The target, a DUF4262 domain-containing protein from Bacillales: MGTPAVILTKKEGYSPEKLLADSIVAAFHAGVTLYFHNNQQYDEKGHFSYTTLNINERPFNDSSNSSFLFYIHSKKSSSIDFYYHEDLGLNTELELSQVGHIEDIYGVQKLIFIFIYEYLRVNPNDLFWITDYDWIYTWEDMQKLKTLPYDPDWCYKDPKLLPK

The starting design, a 69-residue minibinder: NARYEEWETDELLERLVDLLENEPGDDGERDRRDIAAVFNILVERAEAGEFSFGANELFEVLMEVAAAR

Folding the sequences together gives this model.
């Protein structure tokens, strides 16, 4: 239910620990708050199984707060498998994983914008994909969007079609 | 490995702020692993009741530590 989104990252370089750290970095610089919604679980060797973050505009005790869930899956999870290169006009030789699953962008587009902007700043080769659509957002796209007056419908528009 | 499990909670909070304020660089992947390790230890301690705030307040405490510097 809803309009999901993911980050596309190089498969070889994916680490759930790195994604957790980058999410903490992104939340810190975006000035937003990060909580565990589902505390991380580890396998018998101490490696991540999965965790779920709750990214919040403000601390929990503010009743007007907006928030979204952000899922971090293990490297072994089939949830990170990605096969939609041609639909997105991406080179099929790129080995990518889809990570950082967001269940629904509805009503939290601004919060997603400021978080994903900071995430892509530290991972400029990663891509942001709203999975219902056939376009992606690059770091360059997010920089362009940042220079414009904020558009509350940015998530519903192909950034390559924006006025120059 | 700095054996972060042996560090006092105040030391871990300060270390985490230091790591978060650094720009990504050649050591970026190691720093990110340290960030995750330190943060997870703090969460575990909060859930175990080792200090006065819970895991849900940890990021707020972190932001307060950063702001006080």
């Amino acid at each position: 239910m809803g309009t999901p989104a993911v980050i596309l990252t190089k498969k070889e370089g994916y680490s759930p620990e790195k994604l957790l750290a980058d999410s903490i970095v992104a939340a810190f610089h975006a000035g937003v708050t990060l909580y565990f919604h589902n505390n991380q679980q580890y396998d018998e060797k101490g490696h991540f199984s999965y965790t779920t973050l709750n990214i919040n505009e403000r601390p929990f005790n503010d009743s007007s707060n907006s928030s979204f869930l952000f899922y971090i899956h293990s490297k072994k999870s089939s949830s990170i498998d990605f096969y939609y290169h041609e639909d997105l006009g991406l080179n099929t030789e790129l080995e990518l994983s889809q990570v950082g699953h967001i269940e629904d962008i509805y009503g939290v587009q601004k919060l997603i914008f400021i978080f994903i902007y900071e995430y892509l700043r530290v991972n400029p080769n990663d891509l942001f994909w709203i999975t219902d659509y056939d376009w992606i957002y690059t770091w360059e796209d997010m920089q362009k969007l940042k220079t414009l007056p904020y558009d509350p419908d940015w998530c519903y528009k192909d950034p390559k079609l924006l006025p120059k | 490995n700095a054996r972060y499990e042996e560090w006092e909670t105040d030391e871990l909070l300060e270390r985490l702020v230091d790591l978060l304020e650094n720009e990504p660089g050649d050591d970026g992947e190691r720093d990110r692993r340290d960030i995750a390790a330190v943060f997870n230890i703090l969460v575990e301690r909060a859930e175990a009741g080792e200090f006065s705030f819970g895991a849900n307040e940890l990021f707020e405490v972190l932001m307060e530590v950063a702001a006080a510097r």

The site centers on a target helix that exposes nonpolar L20, A21, I24, V25 and F28, with charged E17, K18 and D22 toward one end. Beside it, a target strand and loop carry T33 through N38, while the target's R58 to F60, R121 and V122 line the edges. The binder addresses this surface with three helices. All structures and binding outcomes here are computed, and none has been measured. Each variant is compared with the parent, the best design so far, and substitutions are always in the binder.

The first variant is I35→E/N40→T/E47→D/N56→G. In the parent, I35 on helix 2 rests on target A21 and I24, and N56 on helix 3 meets target Y35 and F60. Binder N40 only grazes the site, and E47 has no steady partner. The predicted consequence is greatly weakened binding, with no reliable bound arrangement. A charge facing the nonpolar helix surface is a plausible cause, though the four effects cannot be separated.

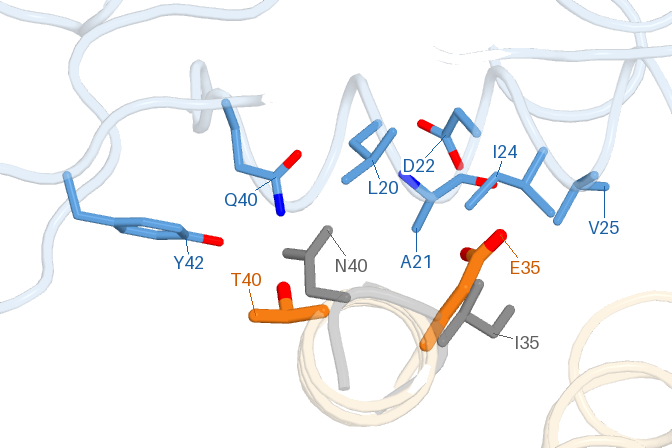
I35→E and N40→T near target L20, A21 and I24, with old side chains gray, new ones orange and target residues blue. The close-ups each come from a single predicted structure, whose polar contacts are dashed; only those that persist from model to model count as bonds in the text.

A36→D replaces a helix 2 methyl group that lies against target L20. Our model suggests that it severely hinders recognition, and no credible complex forms. Aspartate probably pays to shed water beside the leucine, and nearby target E17 may repel it.

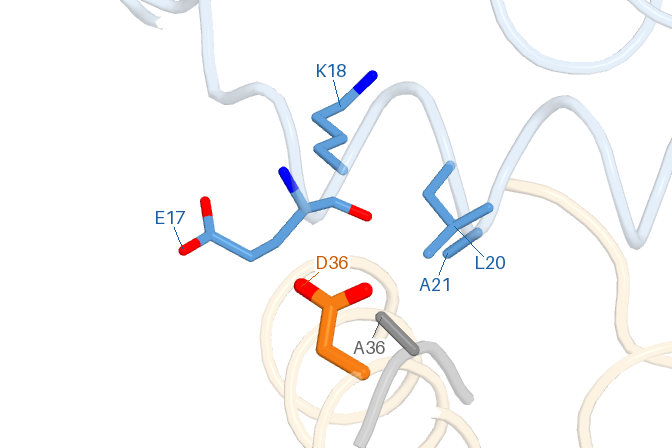
A36→D with target E17, K18, L20 and A21.

F39→I/E47→D/F59→L/A66→E alters both helices 2 and 3. Binder F39 touches target I24, L34 and F36, while F59 covers target A27, F28, T33 and L34. Binder A66 also meets target F28, and E47 is free. I'd call this variant a heavy loser for predicted binding. It has no dependable placement, perhaps because two aromatic rings give way to smaller side chains while a charge arrives beside target F28.

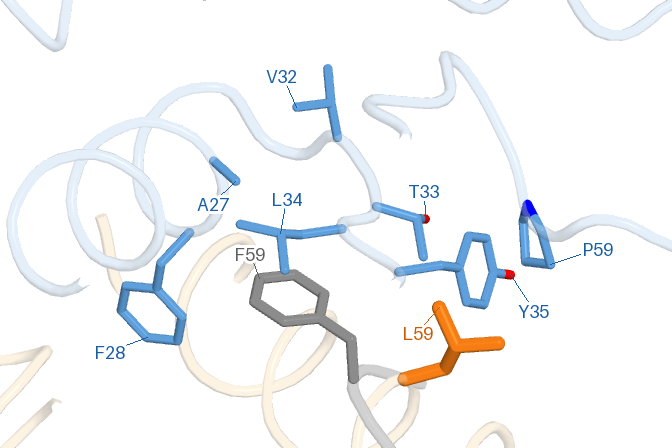
F59→L with target A27, F28, T33 and L34.

E60→Y changes a helix 3 glutamate that hydrogen-bonds to target Y35 and leans on target P59. The computed consequence is much weaker binding. No trustworthy structure shows what tyrosine does, but the loss of the carboxylate, the bulk of the ring, or both could be responsible.

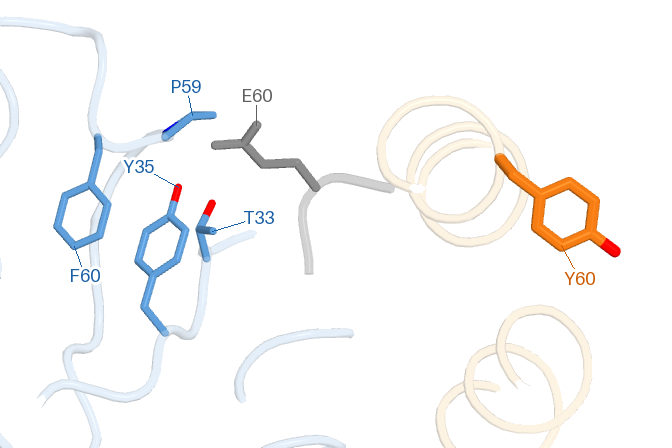
E60→Y with target T33, Y35, P59 and F60.

F39→I now comes alone, removing the ring that spans target I24, L34 and F36. Our model suggests that this is enough to impair recognition greatly, leaving the binder's position uncertain. Isoleucine is just as nonpolar but shorter and branched near the backbone, so it probably cannot bridge the target's helix and strand.

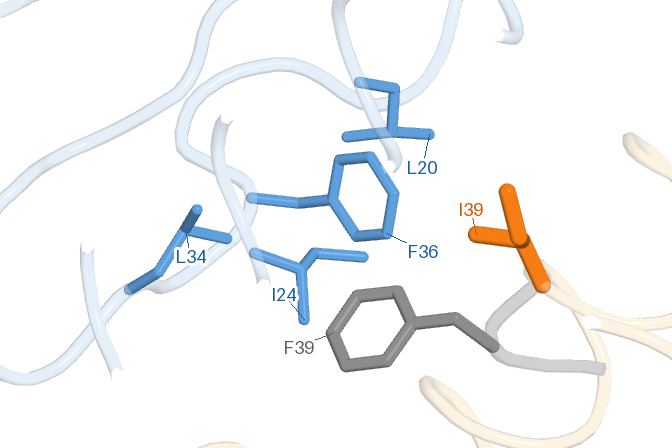
F39→I with target L20, I24, L34 and F36.

Next is I35→G/E57→I/F59→L/E60→P. Binder I35 and F59 cover the nonpolar center, E60 bonds to target Y35, and E57 brushes that same tyrosine. I'd expect this combination to lose badly in binding. The model finds no convincing fit. Glycine and leucine offer less packing surface, and glycine and proline both tend to destabilize helices, so several causes are possible.

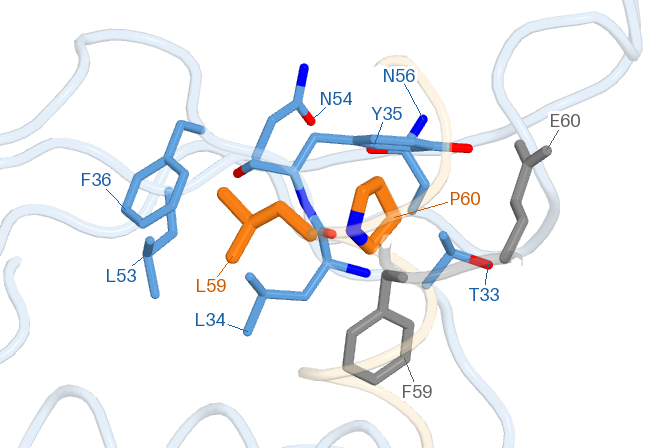
F59→L and E60→P with target T33, L34, Y35 and F36.

In R32→L/F39→N/E60→D/A66→G, the outgoing helix 2 arginine forms a salt bridge with target D22 and a hydrogen bond to the backbone of target V122, despite the like charge of target K18 nearby. Binder F39, E60 and A66 have target L34, Y35 and F28, respectively, among their partners. The predicted result is sharply weakened binding, without a well-defined complex. Leucine cannot make arginine's polar bonds, and the other three side chains all shrink, so the damage may be shared.

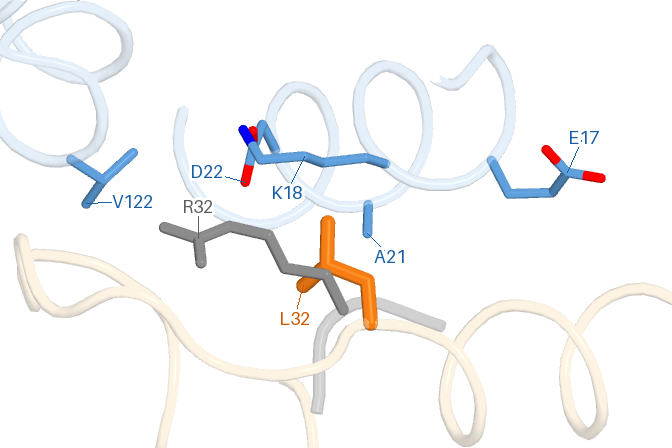
R32→L with target K18, A21, D22 and V122.

D31→W replaces a helix 2 aspartate that makes no lasting contact with the target. Our model suggests that it greatly enhances recognition. The tryptophan lies against target V25, and elsewhere binder E23 gains a salt bridge to target R121 as binder P24 leaves target V122. The large ring probably extends the nonpolar interface to a spot that aspartate could not use. This variant becomes the parent.

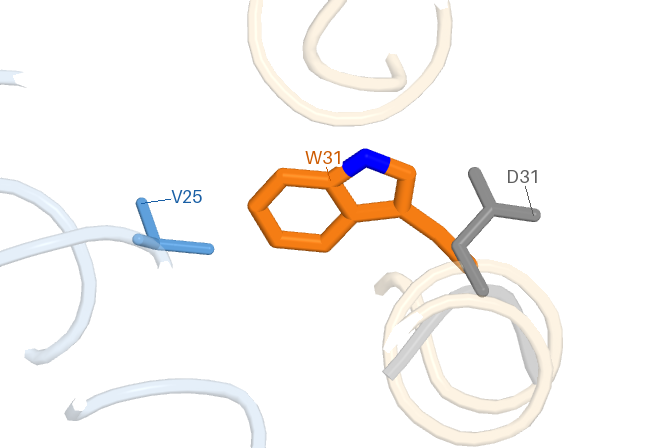
D31→W with target V25.

A66→L enlarges a helix 3 side chain that touches target F28. I'd call it a loser for predicted binding. Leucine still meets the same ring, so the contacts do not explain the decline, although the added bulk evidently finds no new partner.

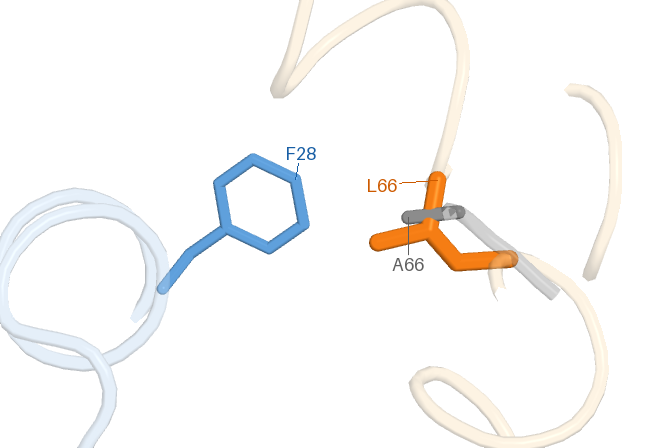
A66→L with target F28.

I35→Y/F39→M/N56→W/A66→V changes two residues that share target I24, along with N56 against target Y35 and A66 against target F28. The modelled consequence is a steep loss of binding, with no settled orientation. The replacements are all largely hydrophobic, which suggests that shape matters as well as nonpolar character.

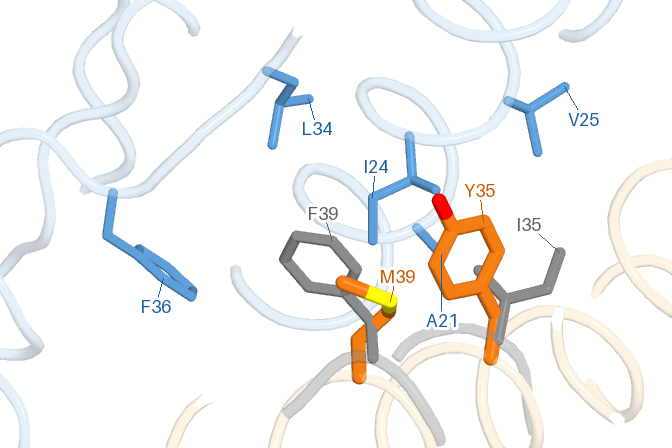
F39→M and I35→Y with target A21, I24, L34 and F36.

L20→H/R32→W/A36→M/N56→M reaches into helix 1, where binder L20 nestles against target I24, V25 and F28 and makes a backbone hydrogen bond to target H29. Binder R32 pairs with target D22, A36 only skims the target helix in this parent, and N56 touches target Y35. Our model suggests that recognition suffers greatly, and it cannot place the binder with confidence. Losing both the leucine packing and the salt bridge is a reasonable, unproven explanation.

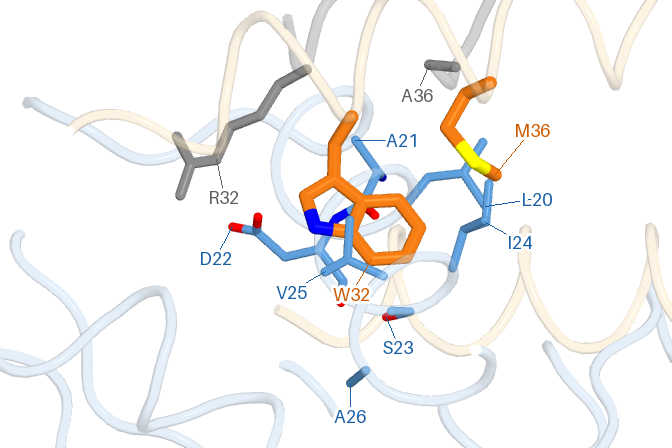
R32→W and A36→M with target L20, A21, D22 and I24.

F39→I returns, this time alongside W31, again removing the ring from target I24, L34 and F36. I'd call it a major loss for predicted binding. The binder shifts, with I39 touching target A21 and I24 but no longer reaching the strand or loop. Binder I35 loses target I24, and N56 loses target Y35. Phenylalanine thus appears to help hold the wider interface in register.

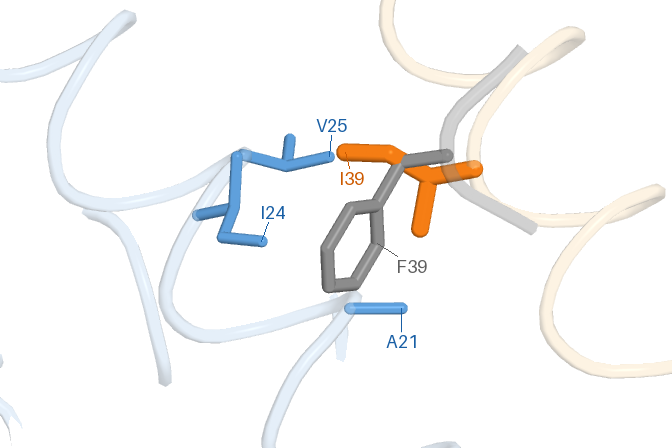
F39→I with target A21, I24 and V25.

A2→I/R30→E/N56→D/M63→Y combines two positions lacking steady contacts with two on helix 3, where N56 meets target Y35 and M63 meets target F28 and G31. The predicted consequence is strengthened binding. Y63 lies against target F28, G31, V32 and R58 and hydrogen-bonds to the backbone of target A27, F28 and V32. Binder D56 touches target Y35 and F60, binder E60 gains target T33, and I2 and E30 remain unengaged. Fuller packing along helix 3 may explain the gain, but no single substitution can claim it. All four pass into the new parent.

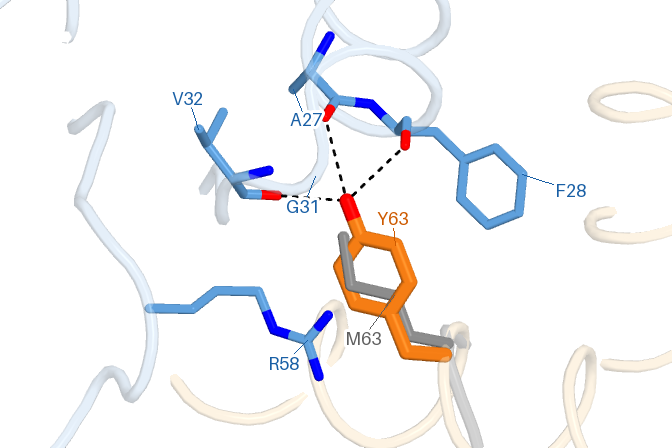
M63→Y with target A27, F28, G31, V32 and R58.

In A36→K/N40→W/D56→Y/Y63→L, the outgoing A36 now touches target E17, and N40 lightly brushes target L20 and F36. Binder D56 and Y63 hold the contacts just described. Our model suggests that the set strongly hinders recognition, yielding no reliable complex. Although lysine might pair with target E17, larger side chains at binder positions 36, 40 and 56 may crowd the interface.

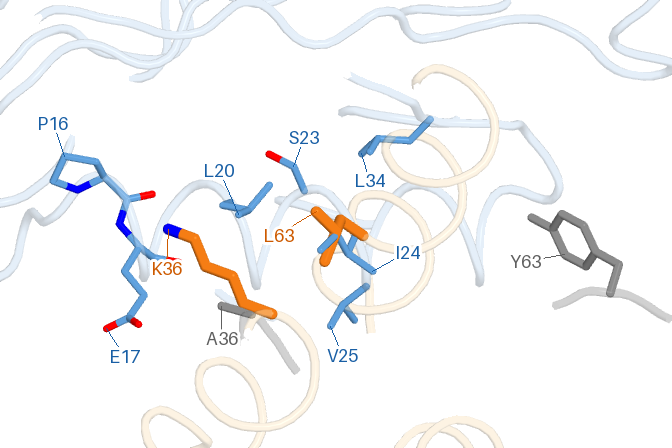
Y63→L and A36→K with target E17, L20, I24 and L34.

A36→G/N40→Y/E47→N/D56→W revisits three of those positions and adds E47, which in this parent hydrogen-bonds to target H37 and the backbone of target N38. I'd call it a loser by a wide margin for predicted binding. No clear binding mode emerges. Glycine may loosen helix 2, and the rings at positions 40 and 56 may again be too bulky.

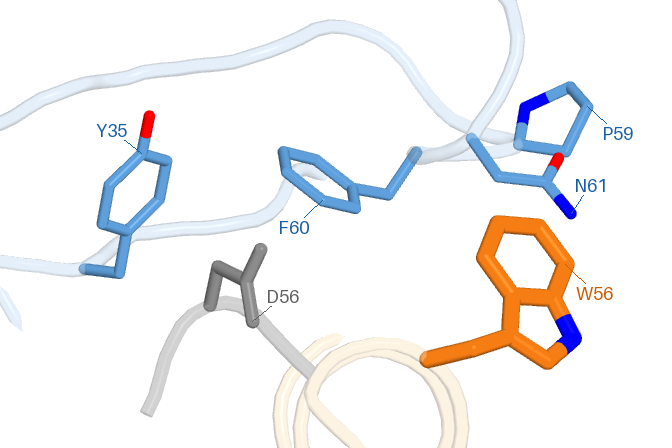
D56→W with target Y35, P59 and F60.

E47→T alone shortens the helix 2 side chain that reaches target H37 and N38. The computed consequence is essentially preserved binding. Threonine has no steady partner, and target V122 gains a contact with binder W31 while losing its hydrogen bond from R32. The glutamate's bonds probably add little at an edge where water can replace them. The parent keeps E47.

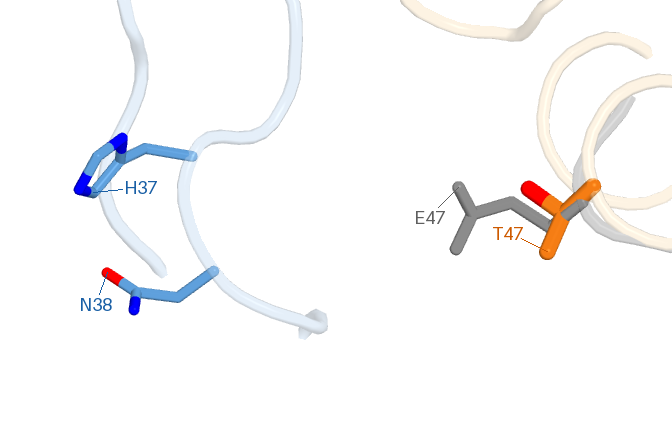
E47→T with target H37 and N38.

Y63→L alone removes the ring beside target F28, G31, V32 and R58, together with its hydrogen bonds to the target backbone. Our model suggests that recognition is about unchanged. Leucine still touches target F28 and R58. Binder E23 gains a hydrogen bond to target H29, while E60 loses contact with target T33 and its bond to the backbone of target F60. Tyrosine's hydrogen bonds therefore look dispensable, and this leucine alone is unlikely to explain the decline of the earlier variant containing it. The parent keeps Y63.

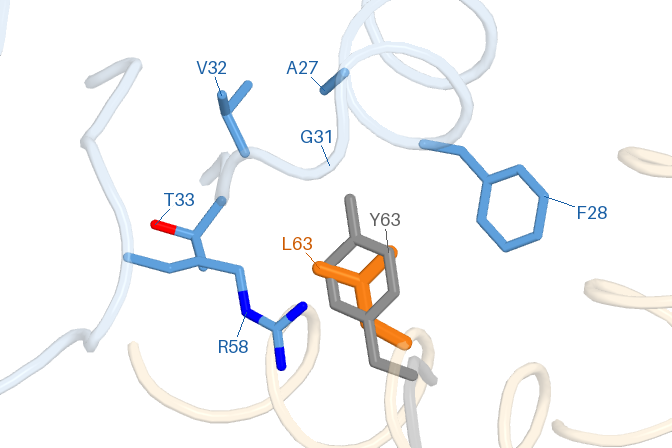
Y63→L with target F28, G31, V32 and R58.

The best design overall carries A2→I/R30→E/D31→W/N56→D/M63→Y and is predicted to bind far better than the start: NIRYEEWETDELLERLVDLLENEPGDDGEEWRRDIAAVFNILVERAEAGEFSFGADELFEVLYEVAAAR

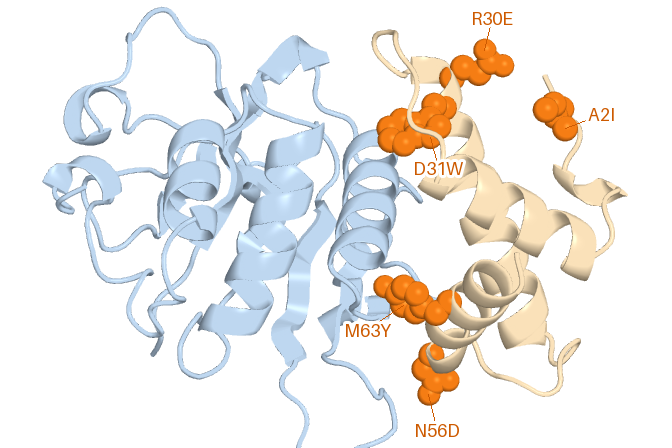
The final complex, with the target pale blue, the binder pale orange and side chains that differ from the start as orange spheres.

The predictions favor a binder that covers the target's nonpolar helix face and adjoining strand with closely fitted side chains. The clearest evidence is for phenylalanine at binder position 39, bridging target I24, L34 and F36, and tryptophan at 31, over target V25. Single substitutions also favor glutamate over tyrosine at 60, where the final design pairs it with target R58, and alanine over aspartate at 36 and over leucine at 66. Binder L20, I35 and F59 complete the nonpolar surface and R32 pairs with target D22, although these four are changed only in combinations.

Binder position 63 accepts tyrosine or leucine against target F28, and position 47 can give up its hydrogen bonds. The predictions argue against shrinking the central ring at 39, putting an acid beside target L20 or adding bulk at 66. Less certainly, they also disfavor large rings at 40 and 56, and glycine or proline within the contacting helices.